Scientist: The target is a DUF7907 domain-containing protein from Xylariales, and the design is an 86-residue minibinder. How does it sit?

Target: MYAIIATTLALTGAAVAAPAATIKARAEQFGLHAFSTGGKLQYWAVVNAHIGAGQNALQIQRPAAYQSDPAYLNNTELFFDLGTEYPWGVAIPEVPAGTVAQVTSKPGDGAVATGFAVADEKLTYNGSPDGFWACPVQDVFTLFYGQNPDAANLPSDECLPITLQASA

Starting design: MRIVKLPVNPSLRKFNLFVVPIDDDTVVIFKKKGDRLFAQVADEKGPSKETPAELPKDLPYGVRVEKVGDEYEIYIPESVKAELLN

Computed backbone of the complex, before any changes:
Amino acid sequence: MYAIIATTLALTGAAVAAPAATIKARAEQFGLHAFSTGGKLQYWAVVNAHIGAGQNALQIQRPAAYQSDPAYLNNTELFFDLGTEYPWGVAIPEVPAGTVAQVTSKPGDGAVATGFAVADEKLTYNGSPDGFWACPVQDVFTLFYGQNPDAANLPSDECLPITLQASA
Amino acid sequence: MRIVKLPVNPSLRKFNLFVVPIDDDTVVIFKKKGDRLFAQVADEKGPSKETPAELPKDLPYGVRVEKVGDEYEIYIPESVKAELLN
Repeated sequence: MYAIIATTLALTGAAVAAPAATIKARAEQFGLHAFSTGGKLQYWAVVNAHIGAGQNALQIQRPAAYQSDPAYLNNTELFFDLGTEYPWGVAIPEVPAGTVAQVTSKPGDGAVATGFAVADEKLTYNGSPDGFWACPVQDVFTLFYGQNPDAANLPSDECLPITLQASA
Repeated sequence: MRIVKLPVNPSLRKFNLFVVPIDDDTVVIFKKKGDRLFAQVADEKGPSKETPAELPKDLPYGVRVEKVGDEYEIYIPESVKAELLN
């Protein structure tokens, strides 16, 4: 196995990636970190936290105490490698106009949002790095998504608009 | 003053990102892009633009960087208590 894997890795190093395309867990991984024009949460790490029913919240945690969970893209779907046998796919539910919805992750076969990419070291959704929010949930900043929400529709007046840096 | 040494040449150890977490809401970030070093500050005013680090360079919050031989030497205040990120 090692010699075959090493040969396959050498082939992928030569930009012939057909065998590597069948191994999703081998996709290039990056960390996700928040930045805010509001002056808080700078370089805070995205961390999965279980919330029941096979789902995780995506918390935004102090970098002094937390490292970002490793993320990767498969086409336009965003995943976390949490050290389990299943990938954890990021989901964004339908977001009513003027609101935000909590972003979650779920085991591999769940509904997984499409439209994620990395551009200019920022995570984008449907072509934009905007629309991500950090909102406190039980005193922990947690990731939400929504374009141009009305302030009255935010889950807290402490919500902060953020961008997410995607870097290795 | 703490000093961190990072290789200018990444052939032995890749160095793309090095982060100094000054406090909960303030970081100084070094990004290696090709053979150039860029610096960015994120604080109460939000994230700055990435700018080339003209060496030697004084940055806010007591951070300084210079090139010494084949290494960047990054000077960091003793008050930075968190482990440095890279």

Colleague: Binder strands cover the target's F35, Q42 and Y43, while a binder loop reaches K40, W44 and R62. Every structure and binding verdict here comes from computation, not experiment.

Scientist: Round one is G46->K, at a loop glycine grazing the target's S36, T37, G39 and Q42. How does the variant compare?

Colleague: It is predicted to bind more weakly, with no reliable pose. Lysine may be too bulky there.

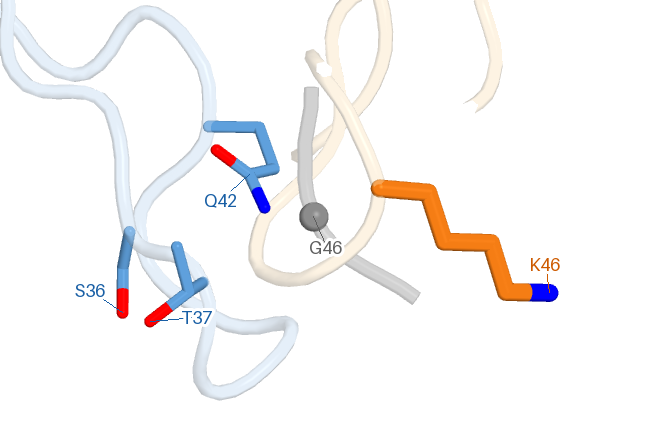
G46->K near target S36, T37 and Q42, with old side chains gray, new ones orange and target residues blue. Only one of the repeated predictions is pictured each time, with dashes for its possible hydrogen bonds; the description keeps to bonds found in a majority of the models.

Scientist: The binder's strand residue D43 hydrogen-bonds through its backbone to target Q42. After D43->K, how well does it bind?

Colleague: Probably less well; the placement becomes uncertain. Lysine keeps the backbone groups, so perhaps its positive charge disfavors the nearby target K40.

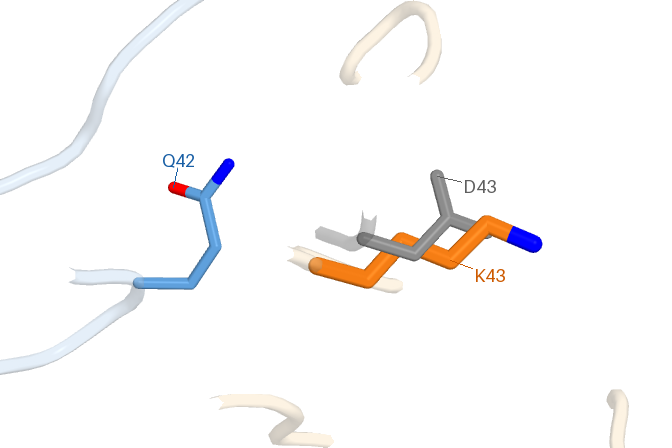
D43->K beside target Q42.

Scientist: Does P47->R, replacing a loop proline resting on target F35, improve recognition?

Colleague: No, predicted recognition worsens, and no convincing pose emerges. Arginine likely sacrifices a compact, rigid contact with the aromatic ring.

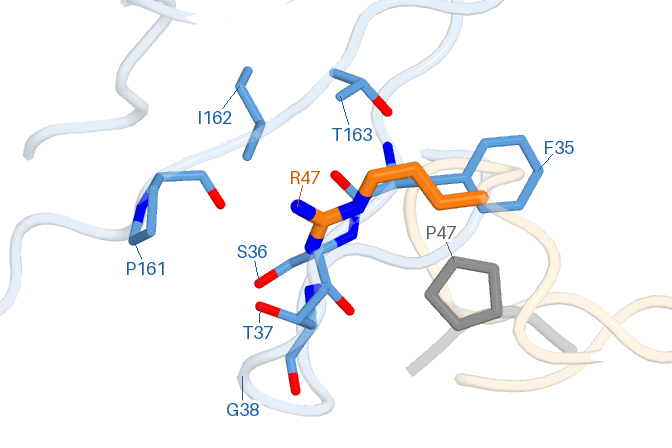
P47->R near target F35, S36 and T37.

Scientist: L17->A changes a strand leucine lying against target Y43. Favorable or unfavorable?

Colleague: Strongly favorable in the predictions, so it becomes the template. Alanine only brushes Y43, but the pose shifts and binder F15 gains the target's F30, G31 and S68, although binder K31 loses its salt bridge to E121. Leucine may have been propping the surfaces apart.

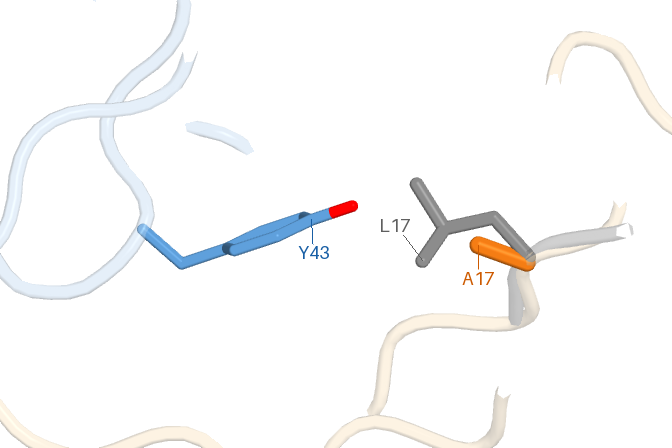
L17->A beside target Y43.

Scientist: Next is D24->A/E50->D, both in loops. D24 contacts target W44, bonding to it through the backbone, and salt-bridges R62; E50 sits near the like-charged target E121. How does this compare?

Colleague: Modelled binding is far weaker, without a dependable pose. Alanine cannot pair with R62, a plausible cause, though the changes aren't separated.

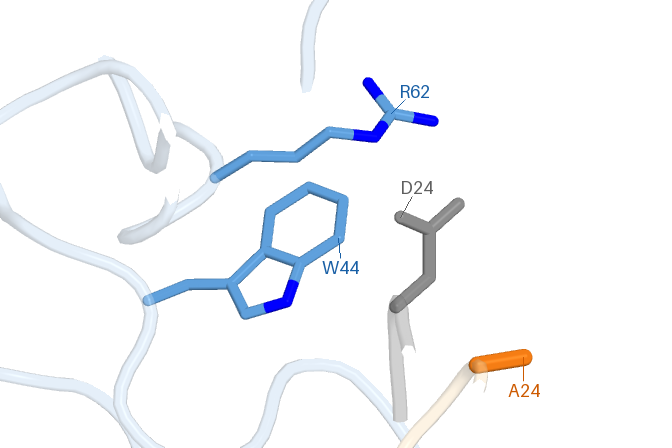
D24->A beside target W44 and R62.

Scientist: Binder F15, in a loop, touches the target's F30, G31, S68, P70 and A168, while A17 skims Y43. How is binding after F15->Y/A17->M?

Colleague: Probably much poorer, with no settled placement. The added hydroxyl might not fit, or methionine might restore the crowding at 17.

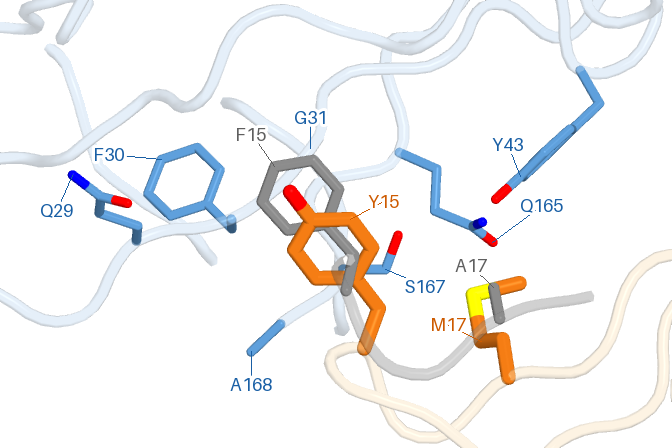
F15->Y/A17->M near target F30, G31 and Y43.

Scientist: Binder A42 lies on a strand against target F35 and Q42, and loop residue N86 hydrogen-bonds to target Q67. Does A42->N/N86->L improve recognition?

Colleague: No, computed recognition falls sharply. N42 bonds to target Q165, but binder K31 loses that partner, I29 leaves F35, and L86 finds no lasting contact. Asparagine may disturb the close packing, or the lost Q67 bond may matter.

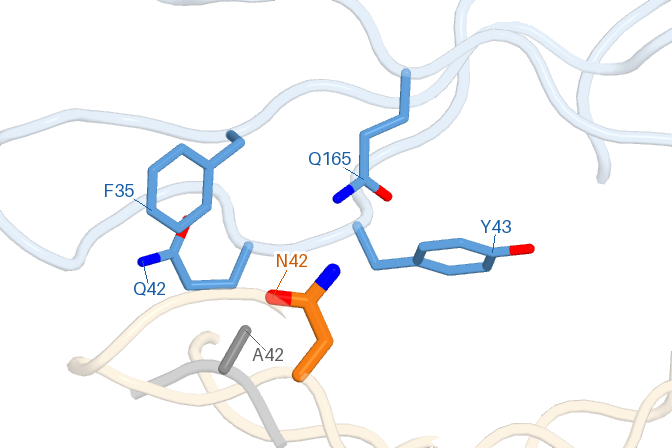
A42->N among target F35, Q42, Y43 and Q165.

Scientist: Is D25->Y/P47->W favorable? The binder's loop residue D25 salt-bridges target K40, and P47 meets F35.

Colleague: It is predicted to be very unfavorable. Y25 touches target G38, and W47 reaches F35, K122, T163 and Q165, but the pose shifts and binder D24 loses W44. The large rings may gain local contacts by displacing better ones.

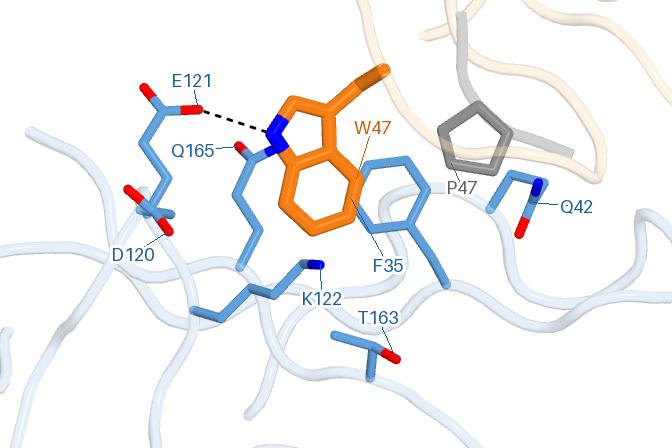
P47->W near target F35, K122, T163 and Q165.

Scientist: How does F15->H alone compare, at the ring touching target F30, G31 and P70?

Colleague: Expected binding is far weaker. Histidine keeps only G31, hydrogen-bonding to its backbone, and the distant D25 salt bridge to target K40 disappears. This patch seems to prefer a broad nonpolar ring.

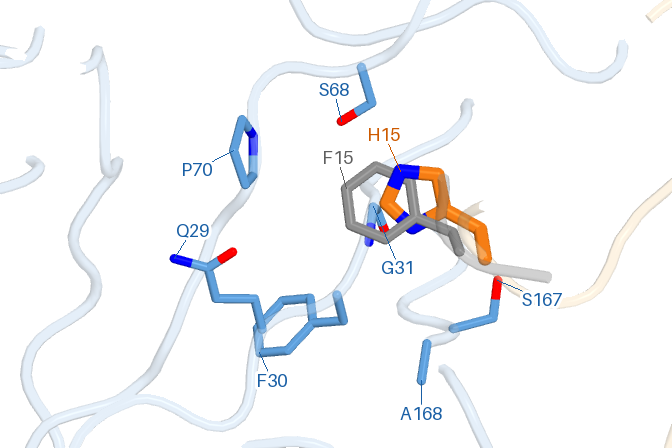
F15->H near target F30, G31, S68 and P70.

Scientist: A17->L/D24->E alters the binder's light touch on Y43 and its contacts with W44 and R62. How well does that bind?

Colleague: Probably far less well, with no trustworthy pose. Leucine already fared worse than alanine, so I can't tell whether the longer acid also hurts.

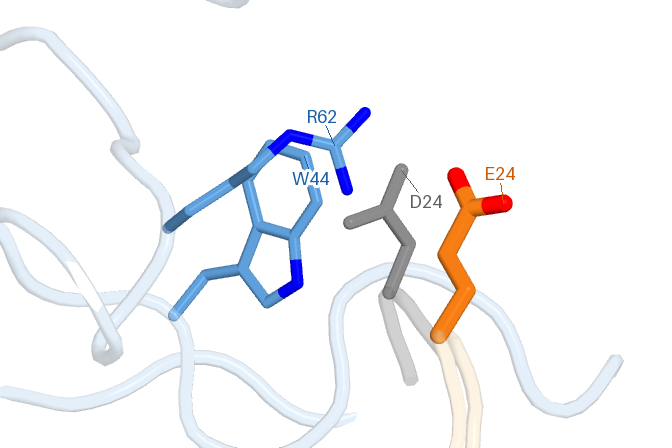
D24->E beside target W44 and R62.

Scientist: Does D25->A, at the acid paired with target K40, improve recognition?

Colleague: No, predicted recognition worsens. Alanine touches target G39 instead, and binder K14 gains P70, but that apparently doesn't repay the lost charge pair.

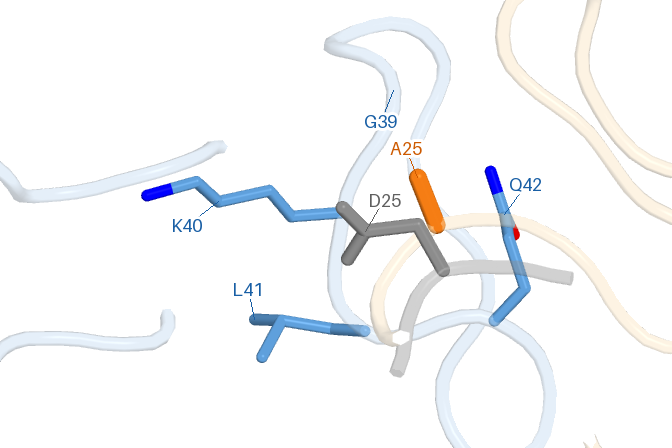
D25->A near target G39, K40 and L41.

Scientist: Consider D43->S/E44->Y. Binder D43 has the backbone bond to Q42, and loop residue E44 grazes target T37, G38 and G39. Favorable or not?

Colleague: Strongly unfavorable as modelled, leaving the pose unresolved. Removing two acids near target K40 could matter, as could tyrosine's bulk.

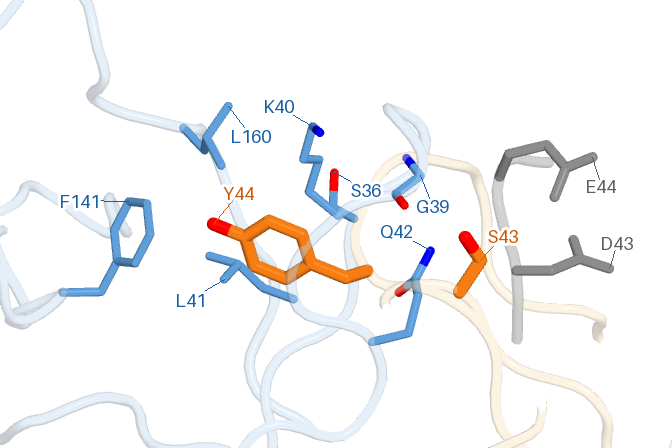
D43->S/E44->Y near target G39, K40 and Q42.

Scientist: I29->N changes a strand isoleucine touching both target F35 and Y43. How does it compare?

Colleague: It is predicted to bind much more weakly. Asparagine keeps Y43 but loses F35, and binder V27 and A42 both lose Q42. A polar amide probably bridges two aromatic rings poorly.

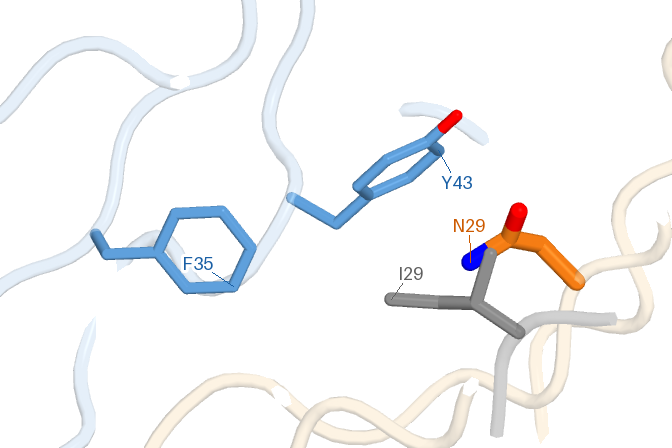
I29->N beside target F35 and Y43.

Scientist: And binding after F15->K/A42->E, at the binder's contacts with the F30 patch and with F35 and Q42?

Colleague: Probably far worse, with no credible placement. Both changes put charges where nonpolar side chains fitted, so either could be responsible.

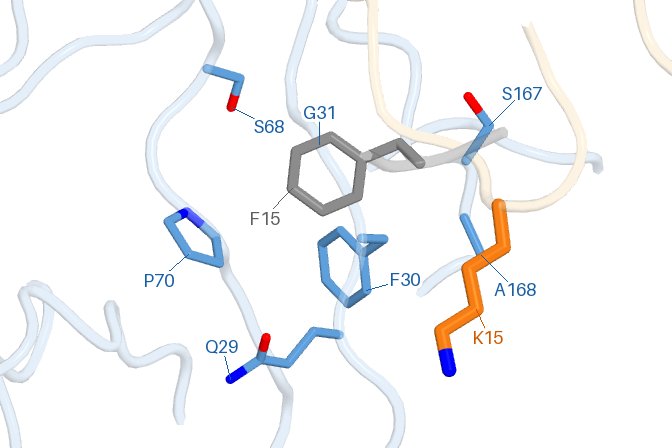
F15->K near target F30, G31 and P70.

Scientist: Does E44->D/P60->K improve recognition? Binder E44 skims target T37 through G39, and strand residue P60 has no consistent target contact.

Colleague: Yes, predicted recognition improves, and both changes join L17->A in the template. D44 still only skims that loop, and K60 makes no lasting contact. Elsewhere, binder K14 gains P70, F15 gains Q29 and V19 gains Y66, while F15 loses S68 and D24 no longer nestles against W44. The contacts don't reveal which change helps, or why.

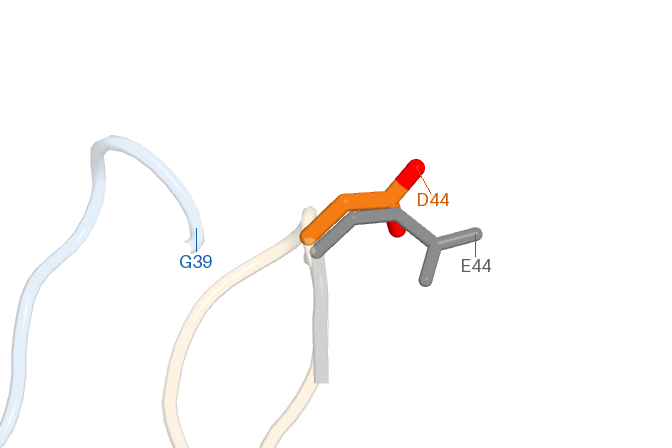
E44->D beside target G39.

Scientist: Is A17->L/E54->D favorable? Binder A17 brushes Y43, and loop residue E54 has no stable target contact.

Colleague: Very unfavorable, by prediction. Leucine rests against Y43 again, D54 stays uninvolved, and binder F15 loses Q29. That fits crowding at 17, though E54->D may contribute.

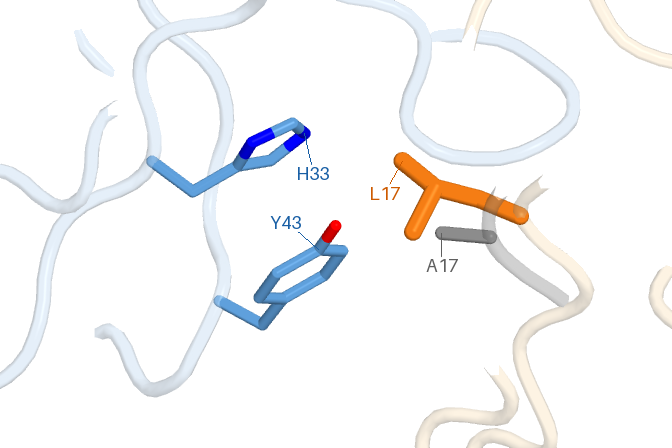
A17->L near target H33 and Y43.

Scientist: How does I29->V/E50->K compare? Binder I29 spans F35 and Y43, and E50 lies near target E121.

Colleague: Computed binding is far weaker, and the pose is uncertain. Valine may be too short to span the rings. Lysine ought to suit E121, but its own effect isn't isolated.

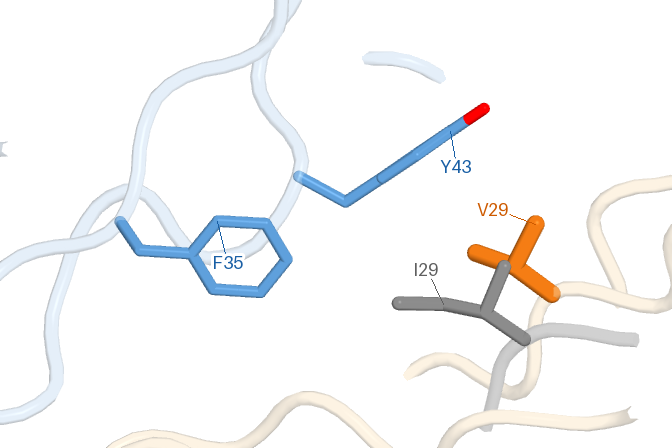
I29->V beside target F35 and Y43.

Scientist: Which design comes out best overall?

Colleague: L17->A/E44->D/P60->K, predicted to bind far better than the start, with a confidently modelled interface.

Final design: MRIVKLPVNPSLRKFNAFVVPIDDDTVVIFKKKGDRLFAQVADDKGPSKETPAELPKDLKYGVRVEKVGDEYEIYIPESVKAELLN

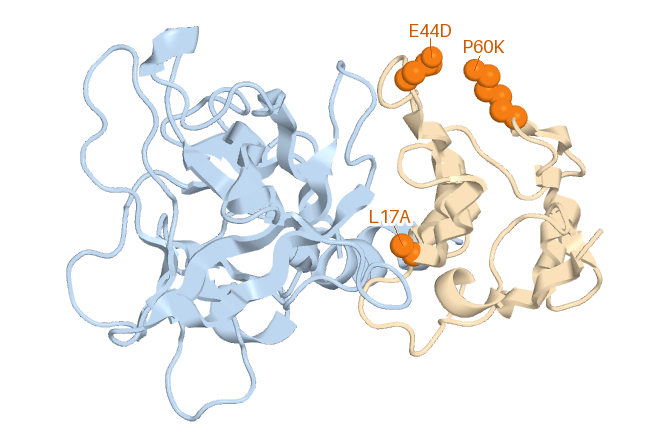
The final complex, with the target pale blue, the binder pale orange and changed side chains as orange spheres.

Scientist: So what does this target want from a binder?

Colleague: The predictions favor nonpolar packing with acids at the edge. Binder F15 covers the target's Q29, F30, G31, P70 and A168, and a small alanine at 17 seems to let it settle there. I29 spans F35 and Y43, compact A42 and P47 also meet F35, and V19, P21 and V27 contact Y66.

Among the binder's polar residues, D24 pairs with R62 and bonds to W44, D25 lies against K40, D43 bonds to Q42, K31 to Q165, and K33 pairs with E121. D44 and K60 are supported only as a pair.

The predictions argue against bulk at binder positions 17, 46 and 47, polar replacements at 15 and 29, and giving up the acids at 25 and 43. The case for keeping D24 and A42 is less certain, since they only change alongside other residues.